# Side-chain swaps in a minibinder against a Desulfofustis ATPase

The target is an ATPase from Desulfofustis sp., or possibly one domain of it: MESNNLEKLVEELKTITPFKDFTEVGDVVLIASEQPRLILYAKVISVERDPSKKEEWWHIGLTFLTVPLQNVIWTLRTAQMTGQEIFTMGGEKRFFQAVVIGTETPLAPDSPQGRKTSRQKGSLKRIK

The starting design is an 81-residue helical minibinder: QSEERLRRMIIRIVKMQQKFLQAIDNGPDEETIKKAFQQQFNAAEKIADEEGDEDEEVREYLYNLLQNFSVIFVLFLLDKQ

Modelled complex:
């Protein structure tokens, strides 16, 4: 039987976590790895496209929210940095996805324009 | 079996952390944030004890989650100044 421990963890994380569909500077990301077993948060401090790559590769500056803080640069494809794909780094599986902080969520493109005189109630929609 | 136990502990802790992160932009007062933080510490240790997990690596996992959560708390308090 094949080991898929991180995949099972990520499946459950996605049921309890309001993840974002995109990643941008200022976001807090949840990072999970299988070996070492680790869950941590990091702040995204830069996102730069690597123009030399055929696929969309990004250089992502991260500050790991550890004591002490650690600055690293990870190079990920779009699917990896948006949590659509578990990836391998140094031979170890990892998951990376930005989380919603607070109550702000991007509105769907077909949201009503708000013609009512009363303030519409904000609602948090499923991320997926 | 031990992997399932670890996964359950992680999910319970992260779930509490996500509830806290969801509330932080809504401006809970400092005392409410401190209580929520203390509850995370207490719950993480209690969850490990309830699962009967004596694995040192699992305990370090919980400490890392607690430490990571503390830094988030400080960053958001400073940012909300």
């Amino acid at each position: 039987m094949e080991s898929n421990n991180l995949e099972k963890l990520v499946e459950e994380l996605k049921t309890i976590t309001p993840f974002k569909d995109f990643t941008e500077v200022g976001d807090v990301v949840l990072i999970a790895s299988e070996q070492p077993r680790l869950i941590l948060y990091a702040k995204v401090i830069s996102v730069e496209r690597d123009p030399s790559k055929k696929e969309e590769w990004w250089h992502i500056g991260l500050t790991f929210l550890t004591v002490p803080l650690q600055n690293v640069i990870w190079t990920l494809r779009t699917a990896q940095m948006t949590g659509q794909e578990i990836f391998t780094m140094g031979g170890e599986k990892r998951f990376f996805q930005a989380v919603v902080i607070g109550t702000e969520t991007p509105l769907a493109p077909d949201s009503p324009q708000g013609r009512k005189t009363s303030r519409q109630k904000g609602s948090l929609k499923r991320i997926k | 079996q031990s992997e399932e136990r670890l996964r359950r502990m992680i999910i319970r802790i992260v779930k509490m952390q996500q509830k806290f992160l969801q509330a932080i932009d809504n401006g809970p007062d400092e005392e409410t944030i401190k209580k929520a933080f203390q509850q995370q510490f207490n719950a993480a240790e209690k969850i490990a004890d309830e699962e009967g997990d004596e694995d040192e690596e699992v305990r370090e996992y919980l400490y890392n989650l607690l430490q990571n959560f503390s830094v988030i708390f400080v960053l958001f308090l400073l940012d909300k100044q």

The site combines a helical surface (target L9, E12, L13 and I16), a patch of strands (L38 to Y41), and loops bearing P18, R37, L65, I101 and G102. Binder helix 1 runs along the helical surface toward G102, while helix 3 lies across the strands and target L65. All complexes described here are models, and every outcome is a prediction drawn from them, not a measurement. Each variant is built on, and compared with, the best design so far, called the working design.

## The end of helix 1 and the edges of the site

The first variant is L21Y+Q22L. Binder L21 rests against target Y41 and I101 and shares a backbone hydrogen bond with G102, while Q22 touches target P18. Predicted affinity is much lower, and no reliable binding mode emerges. Tyrosine may be too bulky beside the loop, though the loss of the polar glutamine could also matter.

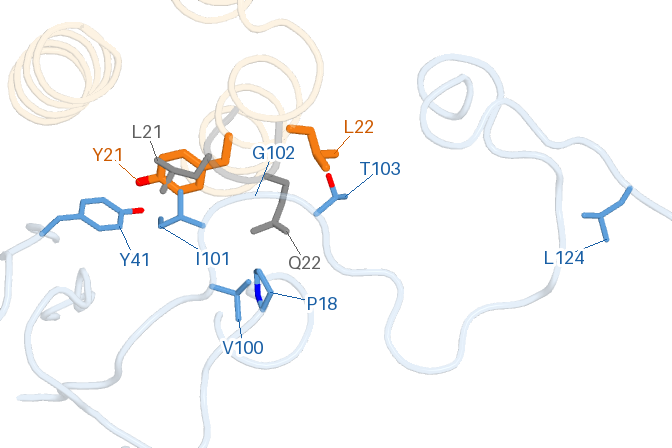
L21Y+Q22L near target P18, Y41, I101 and G102, with old side chains in gray, new ones in orange and target residues in blue. Throughout, dashed lines are the polar contacts of just the one model drawn; some don't hold up in repeat predictions, and the text doesn't count them.

In D25K+V58D, the original aspartate only grazes target I101 and G102, and the valine has no lasting contact. The pair is expected to help, and it enters the working design. K25 now lies against G102, and D58 forms a salt bridge with target R37. That charge pairing is a plausible source of the gain, but neither swap is tested alone.

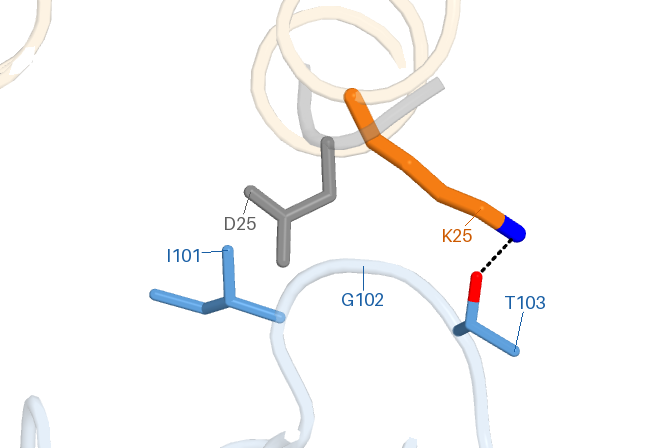
D25K beside target I101, G102 and T103.

L21E replaces the leucine that leans on target I101. Predicted affinity falls sharply, and the model cannot place the binder with confidence. A carboxylate is costly to shield from water and offers little to an isoleucine, so this position probably needs a nonpolar side chain.

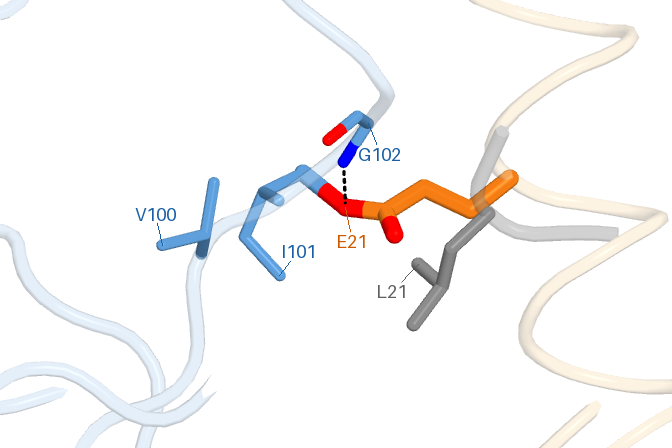
L21E next to target V100, I101 and G102.

## The target helix and the strand patch

I11M+Q17H+I72Q alters both binding helices. Binder I11 nestles among target L9, E12, L13 and I16, Q17 hydrogen-bonds to target Y41, and I72 touches the same tyrosine. The combination is expected to hurt badly and yields no dependable complex. Changed packing on the helix, a disturbed hydrogen bond or weaker nonpolar cover for Y41 could each be responsible.

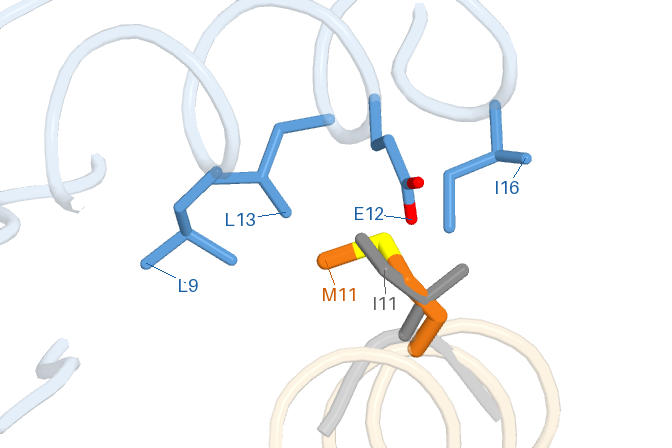
I11M among target L9, E12, L13 and I16.

The next variant is K25E+Y61F+D79E. Binder K25 touches target G102, Y61 lies against R37 and L38, and D79 pairs with K43. Predicted affinity is essentially unchanged, so the working design stands. All these contacts survive, and F61 also reaches target I39. Unless opposing effects cancel, neither the tyrosine hydroxyl nor the sign of the charge at 25 matters much.

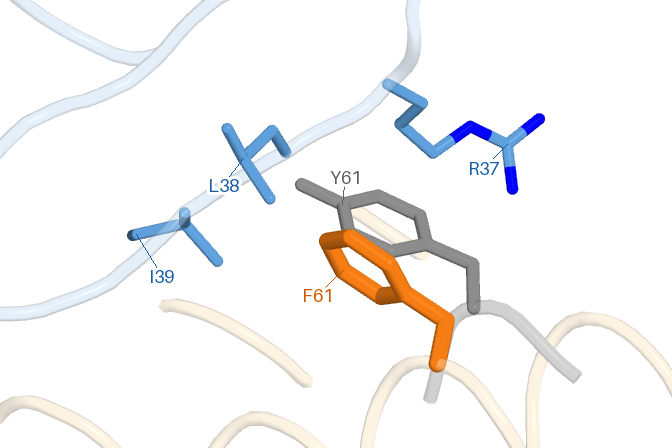
Y61F against target R37, L38 and I39.

E3A removes a glutamate that, in the working design, hydrogen-bonds to target N5. Predicted affinity is lower. Alanine makes no persistent contact, which suggests that this polar link contributes despite its peripheral location.

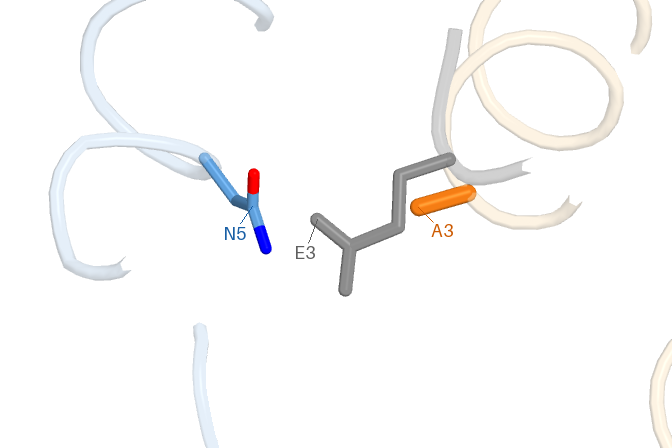
E3A near target N5.

L6I+I11D+K15R changes three residues along helix 1: L6 touches target R37, I11 sits among L9, E12, L13 and I16, and K15 lies on I16. The swaps are expected to hurt greatly, with no credible binding mode remaining. Aspartate is the likeliest cause, since it would bring a charge into a nonpolar patch next to the acidic E12, but its effect is not isolated.

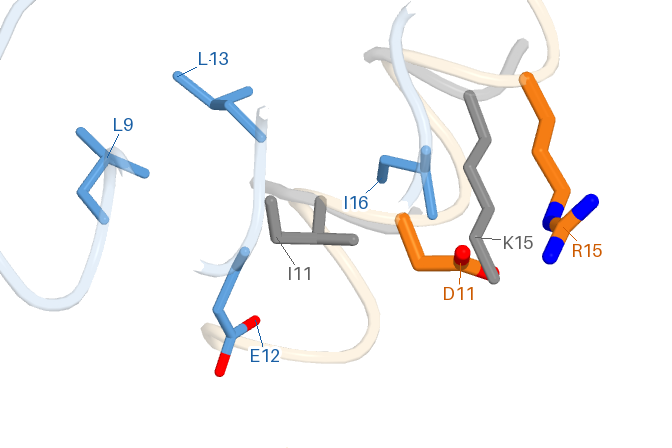
I11D+K15R facing target L9, E12, L13 and I16.

In K15V+N68W, the outgoing lysine contacts target I16 and the asparagine sits against target Y41. Predicted affinity is far lower, and the binder's placement becomes uncertain. Tryptophan may not fit so close to the strand, and valine, a poor helix former, could add to the cost.

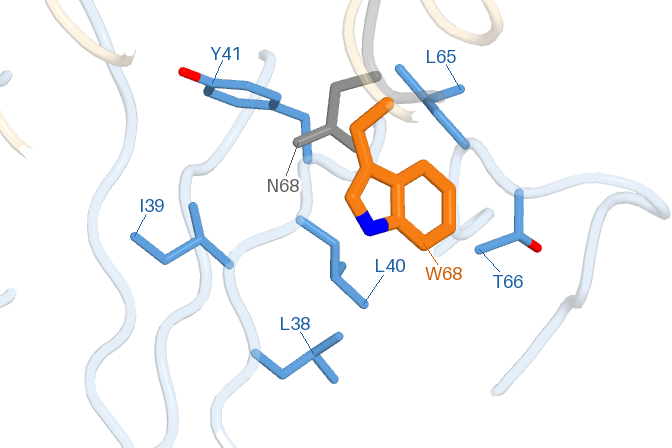
N68W beside target L38 to Y41, L65 and T66.

## The N terminus and helix 3

Q1S+V74A changes the binder's first residue and a valine in helix 3, neither of which is in regular contact with the target. Predicted affinity is higher, and both swaps are kept. The new residues make no steady contacts either, so the interface does not explain the gain. Alanine's preference for helices is one possible factor.

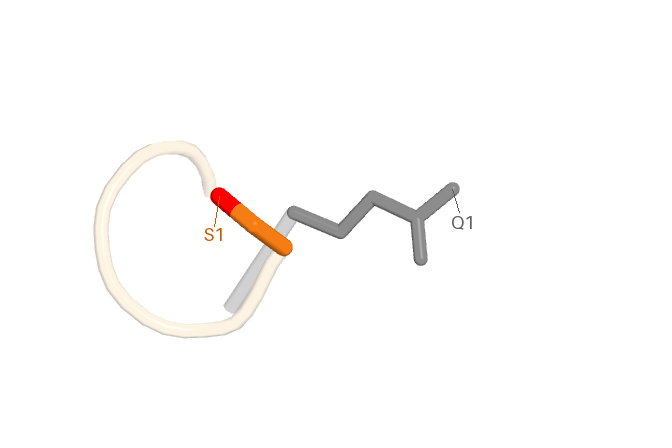
Q1S, with no target residue close enough to be drawn.

I72L exchanges an isoleucine, here touching target Y41 and L65, for its isomer. Predicted affinity is much higher, and L72 is carried forward. Leucine keeps both contacts and adds target V28, while binder Q18 loses touch with P18. Because leucine branches farther from the backbone, it probably fills this nonpolar recess better, and it also suits a helix more readily.

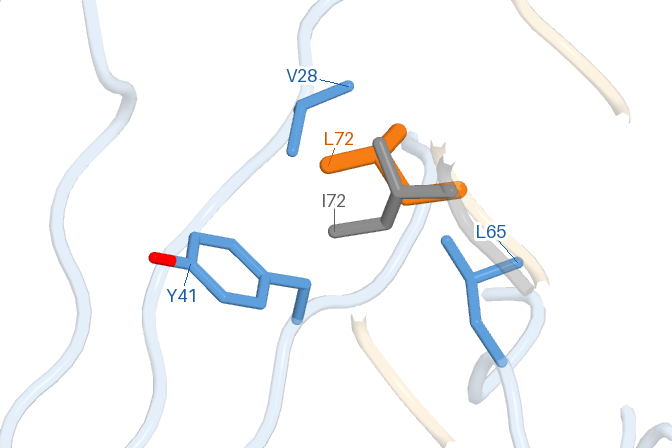
I72L among target V28, Y41 and L65.

L65F+L72I acts on two binder leucines: L65, which touches target I39, and L72, which meets target V28, Y41 and L65. The pair is expected to hurt. F65 spreads across target L30, I39, L40 and Y41, but I72 does not reach V28. Binder L21 also loses its backbone bond to G102, and several smaller contacts shift. The return to isoleucine probably explains the drop, with the wider reach of phenylalanine failing to compensate.

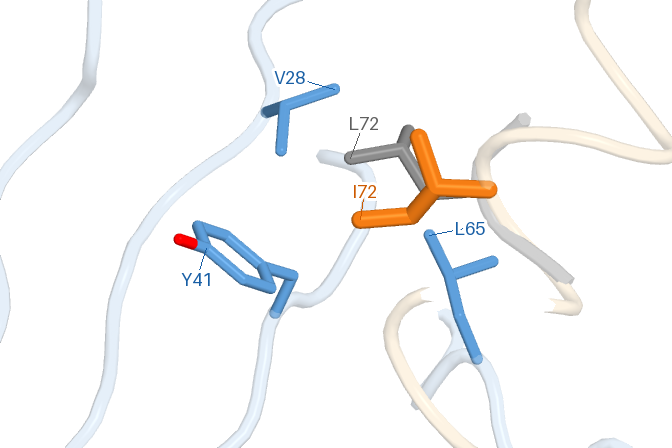
L72I beside target V28, Y41 and L65.

In Q22F+N68M, the original glutamine touches target P18. The asparagine fits against target L40, Y41 and L65 and hydrogen-bonds to the backbone of the last two. Predicted affinity drops steeply. M68 retains contact with L40 and Y41 but forms neither hydrogen bond, and F22 lies against G102 instead of P18. Binder L72 loses V28 and L21 loses its bond to G102, although binder E57 gains a salt bridge with R37. Leaving the target's backbone groups without their partner is a likely cost, though F22 may share the blame.

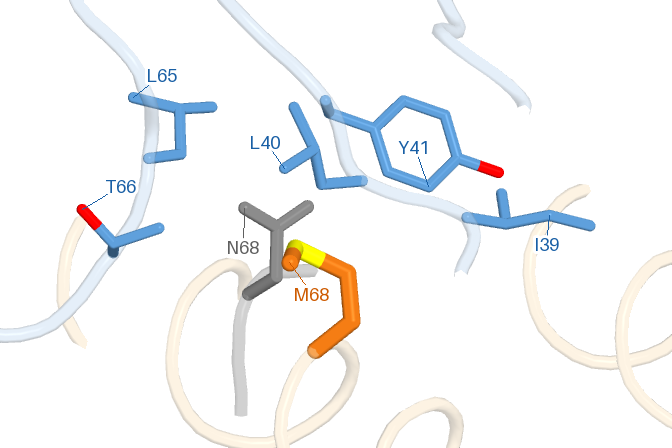
N68M against target I39, L40, Y41, L65 and T66.

## The flanks of helix 1

E3A+I24K combines swaps at opposite ends of helix 1, where E3 hydrogen-bonds to target N5 and I24 only brushes I101 and G102. Predicted affinity is much lower. A3 and K24 scarcely reach the target, and binder K25 comes away from G102, while Q22 gains a hydrogen bond to the backbone of target V100. E3A alone cost less in an earlier design, so I24K probably adds harm, perhaps by unsettling the binder's own packing.

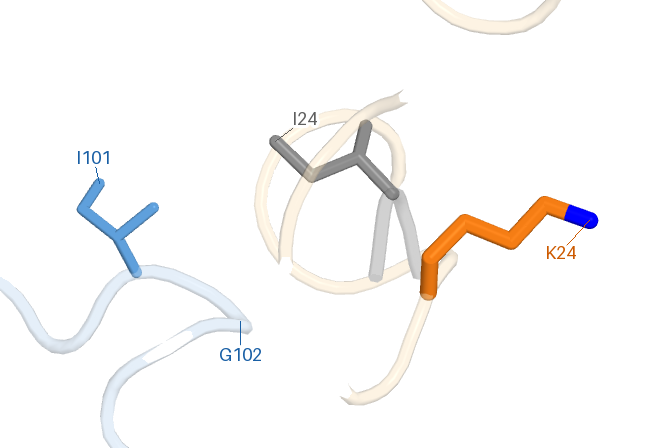
I24K near target I101 and G102.

K25L replaces the lysine lying against target G102. This single swap is expected to hurt severely. Leucine still touches G102, but binder L21 loses its backbone bond to that glycine, I10 leaves target L9, and Q18 replaces Q22 at P18. Binder N68 gains a hydrogen bond to the backbone of target I39. Lysine and glutamate both appear tolerated at 25, so a branched, nonpolar side chain may suit this edge poorly and shift the helix.

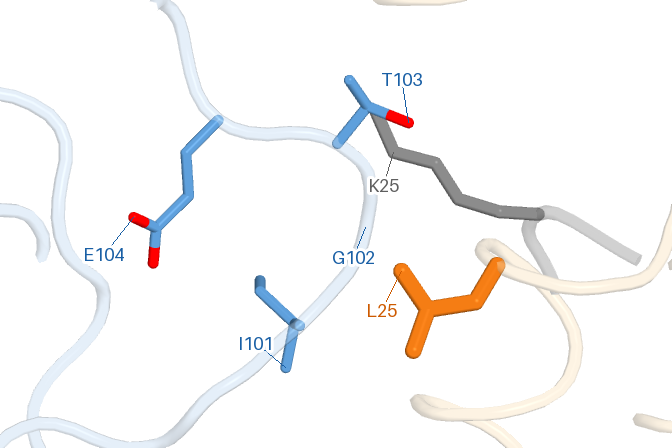
K25L beside target I101, G102, T103 and E104.

K15Y+G27L+I33L changes the lysine on target I16, along with a loop glycine and a helix 2 isoleucine that lack stable target contacts. Predicted affinity is higher, and all three join the working design. Y15 stays on I16, while L27 and L33 remain off the interface. An aromatic ring may cover I16 better than lysine does, but effects within the binder could equally account for the gain.

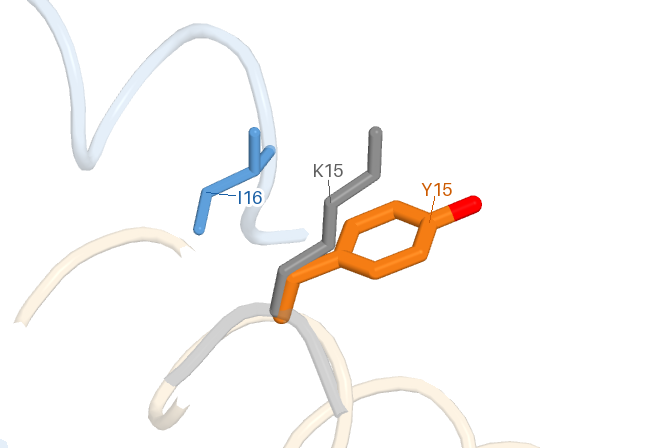
K15Y against target I16.

K25R exchanges the lysine at target G102 for another long, basic residue. Predicted affinity stays about level, and lysine is retained. Arginine keeps the contact and adds a hydrogen bond to the backbone of target I101. At an edge probably open to water, such a bond may bring little net benefit.

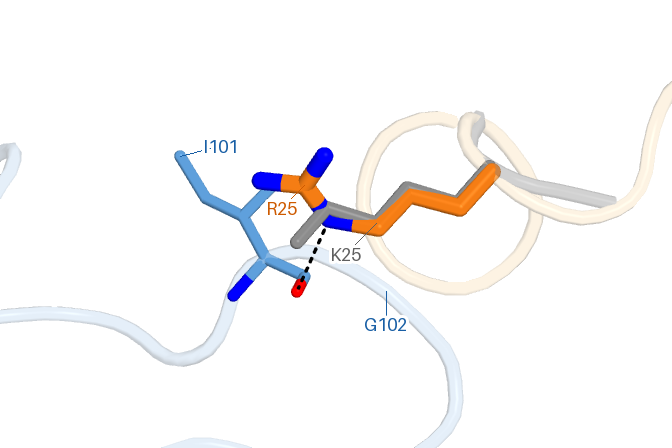
R25 replacing K25 near target I101 and G102.

## The complete interface

The best design overall carries Q1S+K15Y+D25K+G27L+I33L+V58D+I72L+V74A. Its predicted affinity is much higher than that of the starting design, and its interface is modeled with confidence.

Its sequence is: SSEERLRRMIIRIVYMQQKFLQAIKNLPDEETLKKAFQQQFNAAEKIADEEGDEDEEDREYLYNLLQNFSVLFALFLLDKQ

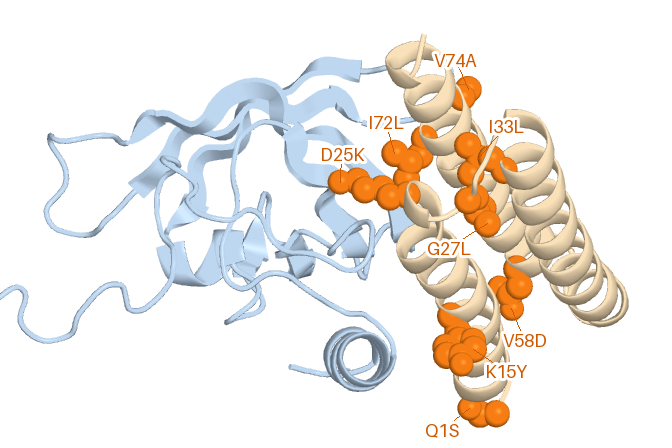
The final complex, with the target in pale blue, the binder in pale orange and side chains that differ from the start as orange spheres.

## What this target wants

The predictions favor nonpolar side chains of the right shape on both binding helices. The clearest case is leucine rather than isoleucine at binder position 72, against target V28, Y41 and L65. On helix 1, the favored design keeps I11 and V14 on the target's helical surface, Y15 on I16, and leucine at 21 beside the I101 loop. An aromatic residue at 61, whether tyrosine or phenylalanine, covers target R37 to I39.

Polar residues complete the interface. Binder N68 bonds to the backbone of target Y41 and L65, while Q17 and Q18 bond to Y41. At the edges, E3 meets target N5, R7 pairs with E12, D58 with R37, and an acid at 79 with K43. Position 25 appears to accept a long, charged side chain of either sign.

The models argue directly against glutamate at 21, leucine at 25 and alanine at 3. Combined swaps also suggest avoiding a charge at 11 or 24, a polar residue at 72, and larger nonpolar residues at 68. An added contact does not by itself imply higher predicted affinity, especially when the backbone hydrogen bond between binder L21 and target G102 is lost.